# HEPN domain-containing protein: nanobody substitutions and predicted binding

The target is a HEPN domain-containing protein from Enterobacterales.

Target sequence: MTIESTDFLRSSEHCLLLDEEVGFRNAVSRAYYAMFHKAGETLESVPCADHNHHANLINYMQGRLGVPVEKISASRLKILAYDLRQMRQARNEADYRLSESKINANVAKEAILTAQHFFKRIS

Starting nanobody, numbered sequentially along the chain: DVQLVESGGGLVQPGGSLRLSCAASESINGFFRMAWYRQGPGEQRELVAVISIFGFRYYADSVKGRFTISRDNAKNMVYLLMSNLRPEDTAVYYCNRLEEEPWGQGTQVTVSS

This is the structural model for those sequences.
């Protein structure tokens, strides 16, 4: 058995149900990874990278690694890259800012909605 | 459900300015993005500007340098400051966050001599 990007989104939804801070943080983190992997599953021409696969993907979608060759327009990819970058920042806070950042139920719900929107728009 | 109500549209001459407002019925603090869209006559609705929960802004190329999106979380307001308006900016302007139904009635901006 293998897993797909939708499994990360389902995991995010389950984490939200914990209804406590660690659950909300995990919901944000899993929503980001759902988006990251959905882009990897969908985009055909992402260049190979030795490291920092997250930055590589975002830079490609922004057109910083040349004009993207995808079924989706370059302008839509830039907007999707924007969303992915913002969610990456939220993931960094959720996973690493243990004493400085507070992620609540509303932020976690919005992260899941953002990932669902991303899935619709990148397809 | 969060209700978003657009206002501030009107008739202006080319080169003029307008400030659009979007009033939210509840807190926008948790919203990862807030956006302005527009729909011209016979056209599809298009994204104009986005602002994130972190304050980063994105603009469509056609409006970059002329429009400024902002949000006031304390007042539950999102704004679009439109400067150096052109006839092609004529449209109904809508506020939304994730392109979800229902859309508001919008606010009409008409740029004409």

The structures and binding outcomes on this page all come from computation, and none of them is an experimental result.

1. Candidate 1 carries F54L and R57K in CDR2 and L98F in CDR3. In the starting design, Phe54 packs against target Gln86, Gln89 and Ala90, Arg57 lightly touches target Tyr82, and Leu98 packs against target Leu113 and His117. The trio is a far poorer predicted binder, so the starting design stays the best design so far. Leu54 keeps only Ala90, Lys57 touches Tyr82 as lightly as before, and Phe98 adds Thr114 to its old contacts. The smaller side chain at 54 may be part of the cost, but the three substitutions are not separated.

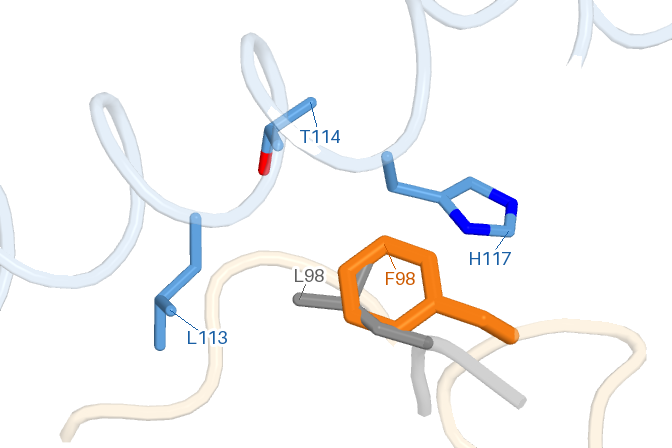
L98F, with the old side chain in gray, the new one in orange and target residues Leu113, Thr114 and His117 in blue. Throughout, dashed lines are the polar contacts of just the one model drawn; the text counts only contacts that most of the models share.

2. Candidate 2 combines three CDR3 substitutions: R97K, L98F and E100D. Arg97 forms a salt bridge with target Glu110, Leu98 packs against Leu113 and His117, and Glu100 has no steady contact. Together they are predicted to improve binding, and all three are carried forward. Lys97 keeps the salt bridge to Glu110, Phe98 packs against Thr114 and His117, and Asp100 gains a salt bridge with target Lys120. The added charge pair probably helps, though the gain belongs to the set.

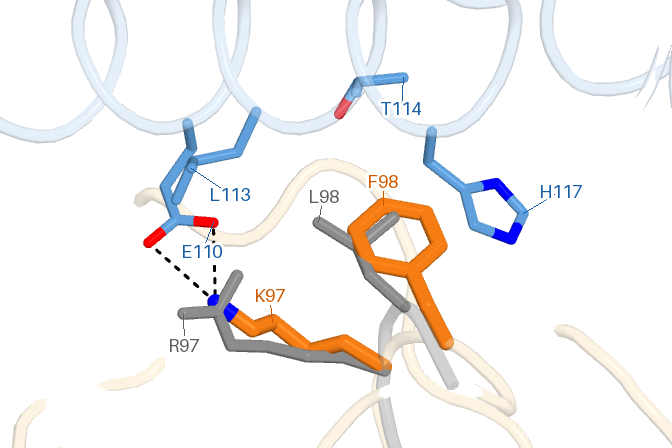
L98F and R97K, with target residues Glu110, Leu113, Thr114 and His117.

3. Candidate 3 tests V50L, I53Y and R57N in CDR2 with F98Y in CDR3. Val50 packs against target Tyr82, Ile53 grazes Val107, Arg57 grazes Tyr82, and Phe98 packs against Thr114 and His117. This is a poorer predicted binder, and none of the four is kept. Yet Tyr53 now packs against Val107, Tyr98 packs against Leu113 and His117 and hydrogen-bonds to Thr114, and Leu50 and Asn57 hold their old contacts. Elsewhere, the binder's Phe54 trades Gln86 for Glu93. The contacts do not clearly explain the result.

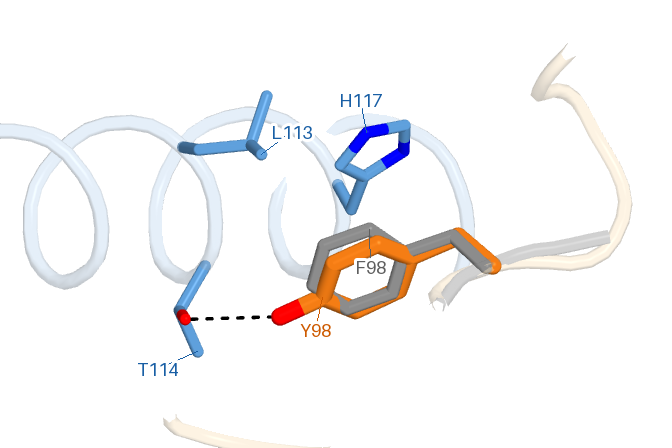
F98Y, with target residues Leu113, Thr114 and His117.

4. Candidate 4 has G30S in CDR1, I53L and F54A in CDR2, and D100E in CDR3. Gly30 only skims target Asn106, Val107 and Glu110, and Ile53 skims Val107. Phe54 packs against Gln86, Gln89 and Ala90, while Asp100 holds its salt bridge with Lys120. The combination is predicted to be very harmful and is dropped. The model settles on no reliable placement, so new contacts cannot be read. Losing the large aromatic side chain at 54 may contribute, but the other substitutions could too.

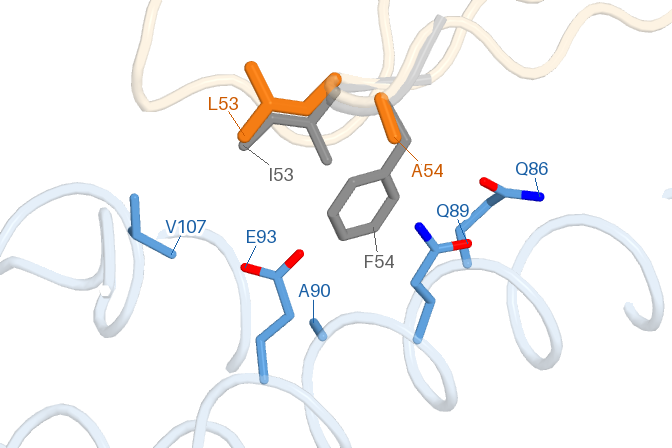
F54A and I53L, laid onto the earlier design's pose, with target residues Gln86, Gln89, Ala90, Glu93 and Val107.

5. Candidate 5 brings I51V, S52P and F54M, all in CDR2. Ile51 lightly touches Tyr82. Ser52 packs against Tyr82 and Gln86, hydrogen-bonds to Gln86, and makes a backbone hydrogen bond to Tyr82. Phe54 packs against Gln86, Gln89 and Ala90. The group is predicted to impair binding, and the best design so far is unchanged. Pro52 still packs against both residues but loses both hydrogen bonds, Met54 makes only light contacts, and the binder's Phe56 no longer packs against Gln86. The missing polar contacts are a plausible reason, with the weaker packing at 54 another.

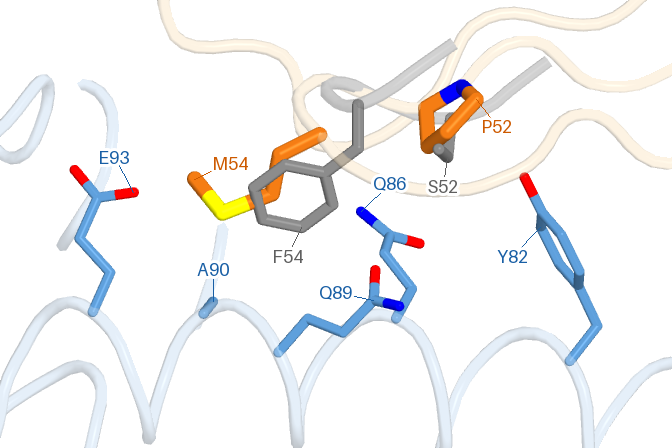
F54M and S52P, with target residues Tyr82, Gln86, Gln89, Ala90 and Glu93.

6. Candidate 6 is a single substitution, E99D, in CDR3. Glu99 packs against target Arg121 and forms a salt bridge with it. The shorter acid is predicted to be helpful, and E99D joins the best design so far. Asp99 retains both contacts with Arg121 and adds a hydrogen bond to target His117. That extra polar contact, made without giving up the charge pair, is the likely reason.

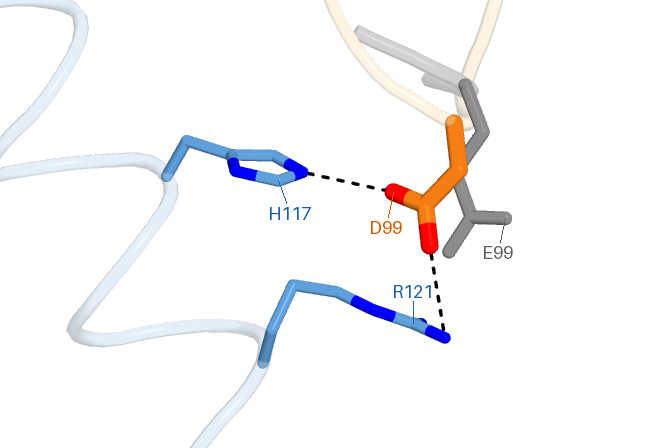
E99D, with target residues His117 and Arg121.

7. Candidate 7 joins G30S, F54L, F98L and D100E. Gly30 makes only light contacts with Asn106, Val107 and Glu110, Phe54 packs against Gln86, Gln89 and Ala90, Phe98 packs against Thr114 and His117, and Asp100 pairs with Lys120. The result is a much poorer predicted binder, and nothing is kept. No dependable pose emerges to show what replaces these contacts. Two aromatic side chains are lost at once, which may weaken the packing, but the culprit is not isolated.

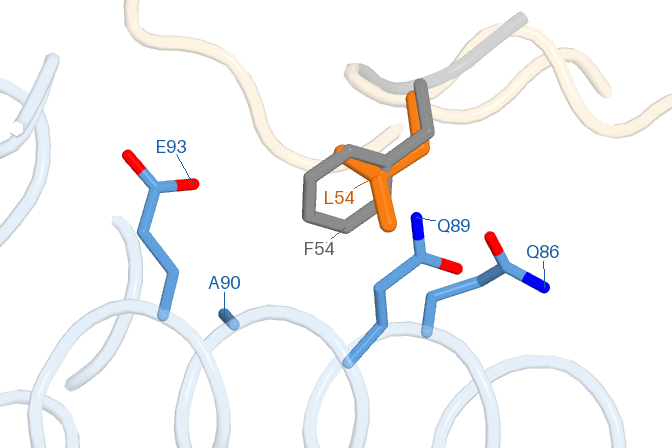
F54L, laid onto the earlier design's pose, with target residues Gln86, Gln89, Ala90 and Glu93.

8. Candidate 8 applies R33S in CDR1, F54R in CDR2 and F98P in CDR3. Arg33 packs against target Asp83 and forms a salt bridge with it, Phe54 packs against Gln86, Gln89 and Ala90, and Phe98 packs against Thr114 and His117. Binding is predicted to be severely impaired, and the substitutions are discarded. The model gives no trustworthy placement. Serine cannot replace arginine's charge, and two aromatic contacts are also at stake, so the blame remains shared.

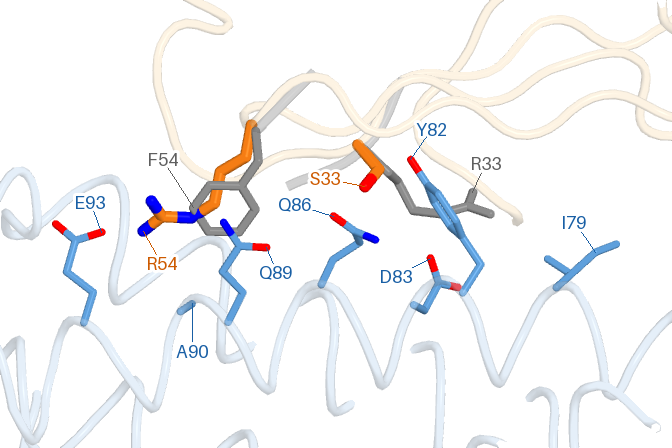
F54R and R33S, laid onto the earlier design's pose, with target residues Ile79, Tyr82, Asp83, Gln86, Gln89, Ala90 and Glu93.

9. Candidate 9 is G30S alone, in CDR1. Gly30 just brushes target Asn106, Val107 and Glu110. The substitution is predicted to be harmless, with no real change either way, and the best design so far keeps Gly30. Ser30 packs more firmly against Asn106 and Val107. A small side chain evidently fits here, but the added contact seems to be worth little.

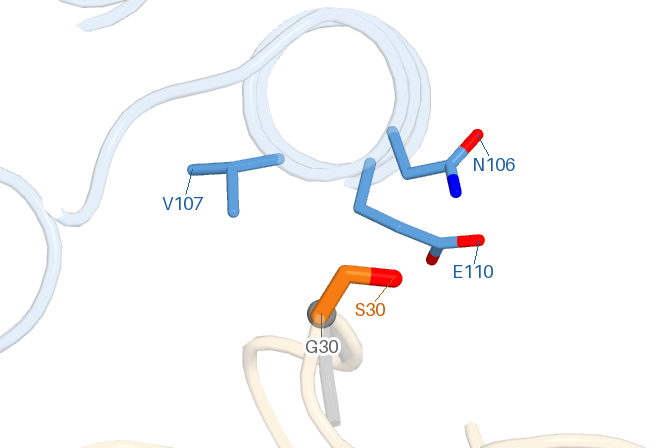
G30S, with target residues Asn106, Val107 and Glu110.

10. Candidate 10 is D99S alone, in CDR3. Asp99 hydrogen-bonds to target His117 and both packs against and forms a salt bridge with Arg121. This one substitution makes a far poorer predicted binder, and Asp99 stays. The modelled pose is no longer reliable. Serine is polar but uncharged, so it cannot form the salt bridge with Arg121, which probably accounts for much of the loss.

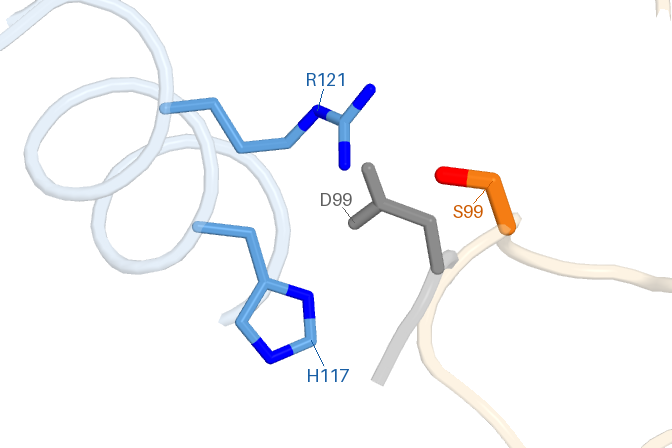
D99S, with target residues His117 and Arg121.

11. Candidate 11 is R33N alone, in CDR1. Arg33 packs against target Asp83 and pairs with its charge. The substitution is predicted to be strongly harmful, and Arg33 is retained. Again the model finds no convincing pose. Asparagine is shorter and carries no charge, so the likely reason is the lost salt bridge to Asp83.

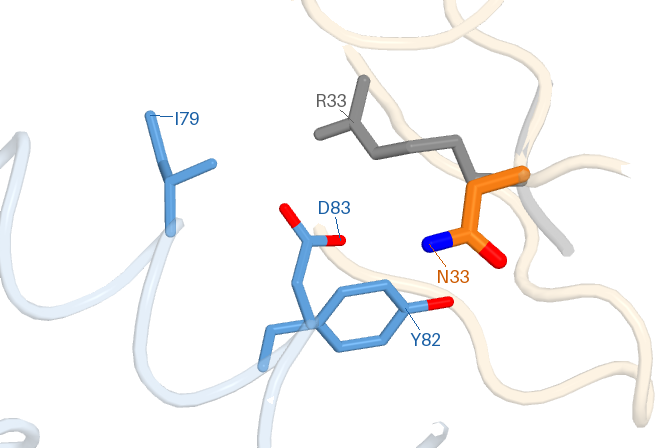
R33N, laid onto the earlier design's pose, with target residues Ile79, Tyr82 and Asp83.

12. Candidate 12 makes N29D and G30S in CDR1 with V50L and F56M in CDR2. Asn29 has no steady contact, Gly30 skims Asn106, Val107 and Glu110, and Val50 packs against Tyr82. Phe56 packs against Gln86 and makes a backbone hydrogen bond to Tyr82. The set is a better predicted binder, and all four substitutions are carried forward. Ser30 packs against Asn106 and Val107, Leu50 keeps Tyr82, and Met56 keeps its contacts while also packing against Tyr82. G30S alone changes little, so the gain probably lies in the other three or in the combination.

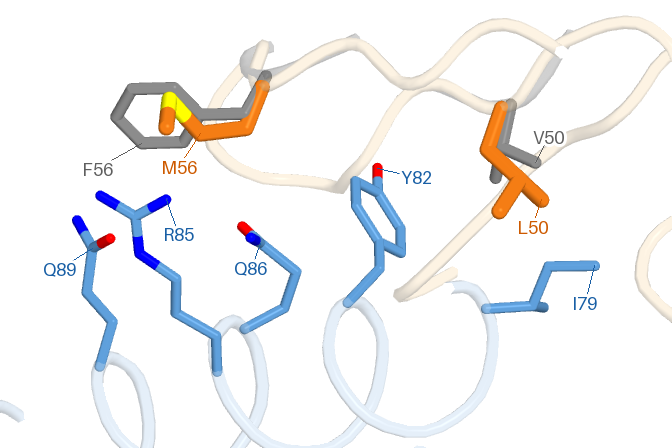
F56M and V50L, with target residues Ile79, Tyr82, Arg85, Gln86 and Gln89.

13. Candidate 13 takes F31L and R33K in CDR1, F54S in CDR2 and D99L in CDR3. Phe31 packs against target Glu110, Arg33 pairs with Asp83, Phe54 packs against Gln89 and Ala90, and Asp99 contacts His117 and Arg121. It is a far poorer predicted binder and is set aside. No reliable pose is available. Leucine cannot form the salt bridge to Arg121, a likely contributor, while the effect of keeping a positive charge as Lys33 cannot be judged here.

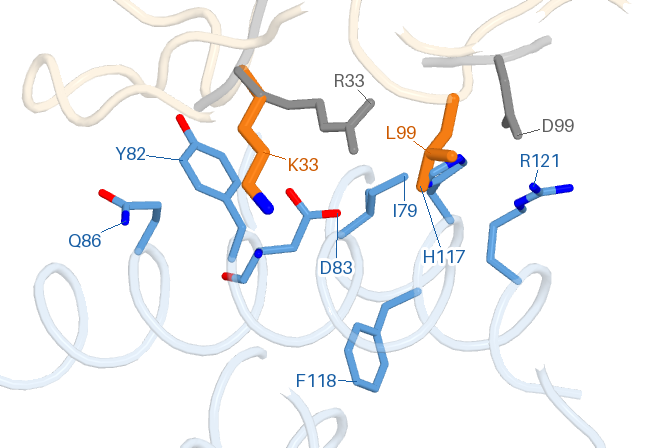
D99L and R33K, laid onto the earlier design's pose, with target residues Ile79, Tyr82, Asp83, Gln86, His117, Phe118 and Arg121.

14. Candidate 14 includes F31H, F54L, R57I and D99E. Phe31 packs against Glu110, Phe54 against Gln89 and Ala90, and Arg57 grazes Tyr82. Asp99 hydrogen-bonds to His117 and packs against and pairs with Arg121. Binding is predicted to be greatly impaired, so the best design so far stands. His31 and Ile57 preserve their old contacts, Leu54 touches the target only lightly, and Glu99 keeps Arg121 but loses His117. Weaker packing at 54 and the lost hydrogen bond may both matter.

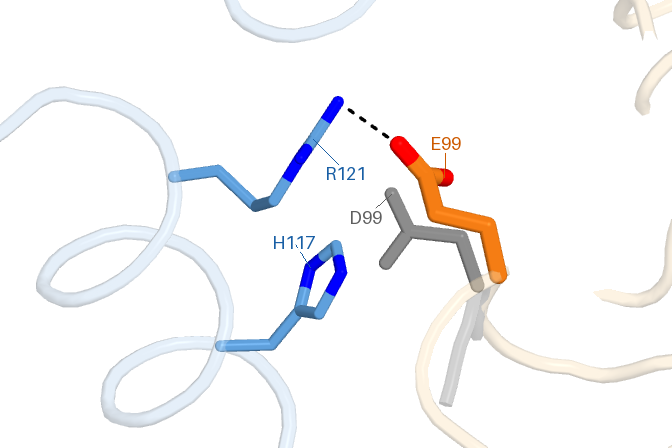
D99E, with target residues His117 and Arg121.

15. Candidate 15 is S52P alone, in CDR2. Ser52 packs against Tyr82 and Gln86, hydrogen-bonds to Gln86, and makes a backbone hydrogen bond to Tyr82. The substitution is predicted to be very harmful, and Ser52 remains. Pro52 still packs against both target residues, but both hydrogen bonds disappear, and the binder's Met56 stops packing against Gln86. Loss of the polar contacts is the likeliest reason.

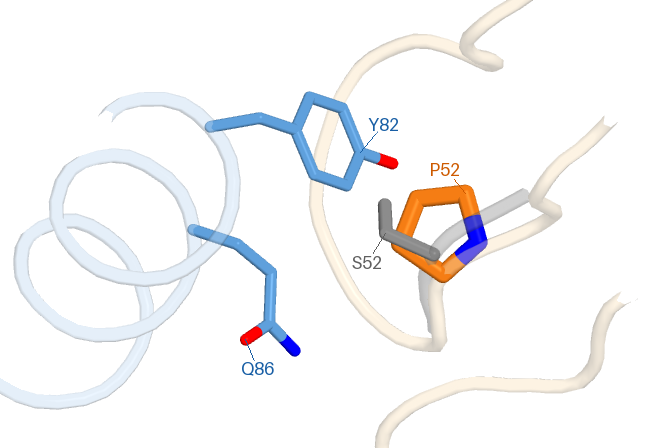
S52P, with target residues Tyr82 and Gln86.

16. Candidate 16 introduces L50K, S52Q and F54T in CDR2 and D100W in CDR3. Leu50 packs against Tyr82, Ser52 packs against and hydrogen-bonds to Tyr82 and Gln86, Phe54 packs against Gln89 and Ala90, and Asp100 pairs with Lys120. The group is a far poorer predicted binder and is rejected. Lys50 gains a salt bridge with Asp83, and Gln52 and Thr54 form new hydrogen bonds, but Trp100 replaces the Lys120 salt bridge with packing against His117 and Lys120. The new polar contacts apparently do not repay the lost hydrophobic packing and charge pair.

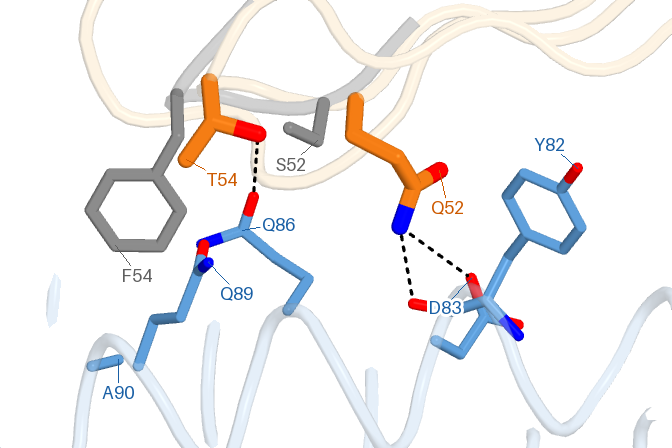
S52Q and F54T, with target residues Tyr82, Asp83, Gln86, Gln89 and Ala90.

17. Candidate 17 pairs M56N and Y58Q in CDR2 with D100Y in CDR3. Met56 packs against Tyr82 and Gln86 and makes a backbone hydrogen bond to Tyr82. Tyr58 packs against Lys78, Ile79 and Tyr82, and Asp100 pairs with Lys120. The trio is predicted to be strongly harmful and is not kept. The binder shifts on the target: Asn56 moves to Gln86 and Gln89, Gln58 reaches Arg85 but leaves Lys78 and Ile79, and Tyr100 packs against His117 without the salt bridge. Swapping hydrophobic side chains for polar ones may destabilize the original placement.

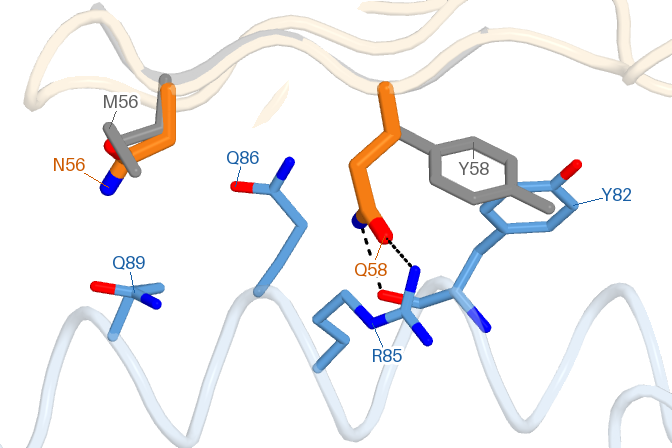
Y58Q and M56N, with the old binder laid onto the new pose and target residues Tyr82, Arg85, Gln86 and Gln89.

18. Candidate 18 places F31W and F32V in CDR1 and Y58S in CDR2. Phe31 packs against Glu110. Phe32 packs against Met87, Ala90, Val107, Glu110 and Ala111, and Tyr58 against Lys78, Ile79 and Tyr82. This is a far poorer predicted binder, and the best design so far is unchanged. Trp31 keeps Glu110, but Val32 reaches only Glu110 and Ser58 only Tyr82. The likely reason is that the smaller side chains at 32 and 58 cover less of the target, though their separate costs are unknown.

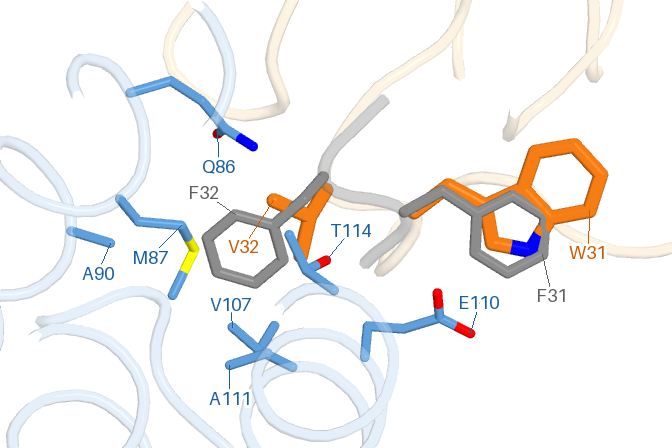
F32V and F31W, with target residues Gln86, Met87, Ala90, Val107, Glu110, Ala111 and Thr114.

The overall best is candidate 12, a far better predicted binder than the starting design. It carries N29D, G30S, V50L, F56M, R97K, L98F, E99D and E100D.

Final design: DVQLVESGGGLVQPGGSLRLSCAASESIDSFFRMAWYRQGPGEQRELVALISIFGMRYYADSVKGRFTISRDNAKNMVYLLMSNLRPEDTAVYYCNKFDDEPWGQGTQVTVSS

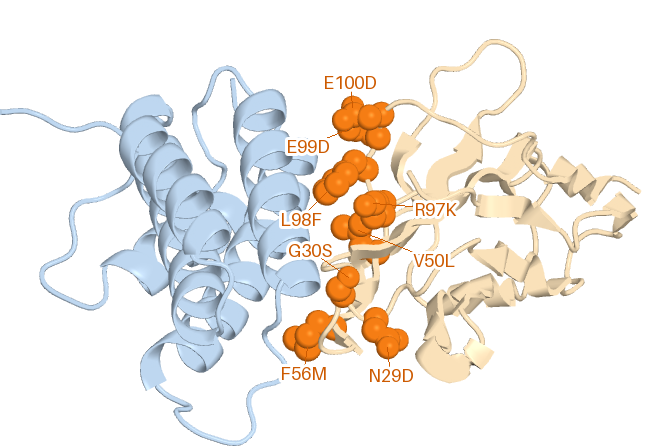
The whole final complex, with the target in pale blue, the binder in pale orange and the side chains that differ from the start as orange spheres.

## What this target wants from a binder

The predictions favor matching charges at the edges of the interface. The clearest cases are binder Arg33 facing target Asp83 and binder Asp99 facing Arg121 and His117: single substitutions to uncharged residues are strongly harmful at both, and aspartate beats glutamate at 99. Lys97 facing Glu110 and Asp100 facing Lys120 fit the same pattern, but only grouped substitutions test them.

Between these charges, the predictions favor hydrophobic side chains: Phe32, Leu50, Phe54, Met56, Tyr58 and Phe98. Every replacement of Phe54 falls in a losing group, so keeping it is prudent, though its own contribution is never isolated. Ser52 is better supported, because proline alone is very harmful there. Position 30 is tolerant, accepting glycine or serine.

What to avoid, on these predictions, is removing the charge at 33 or 99 or placing proline at 52. Shrinking the aromatic side chains or making the central positions polar also looks risky, with less certainty because those substitutions came in groups.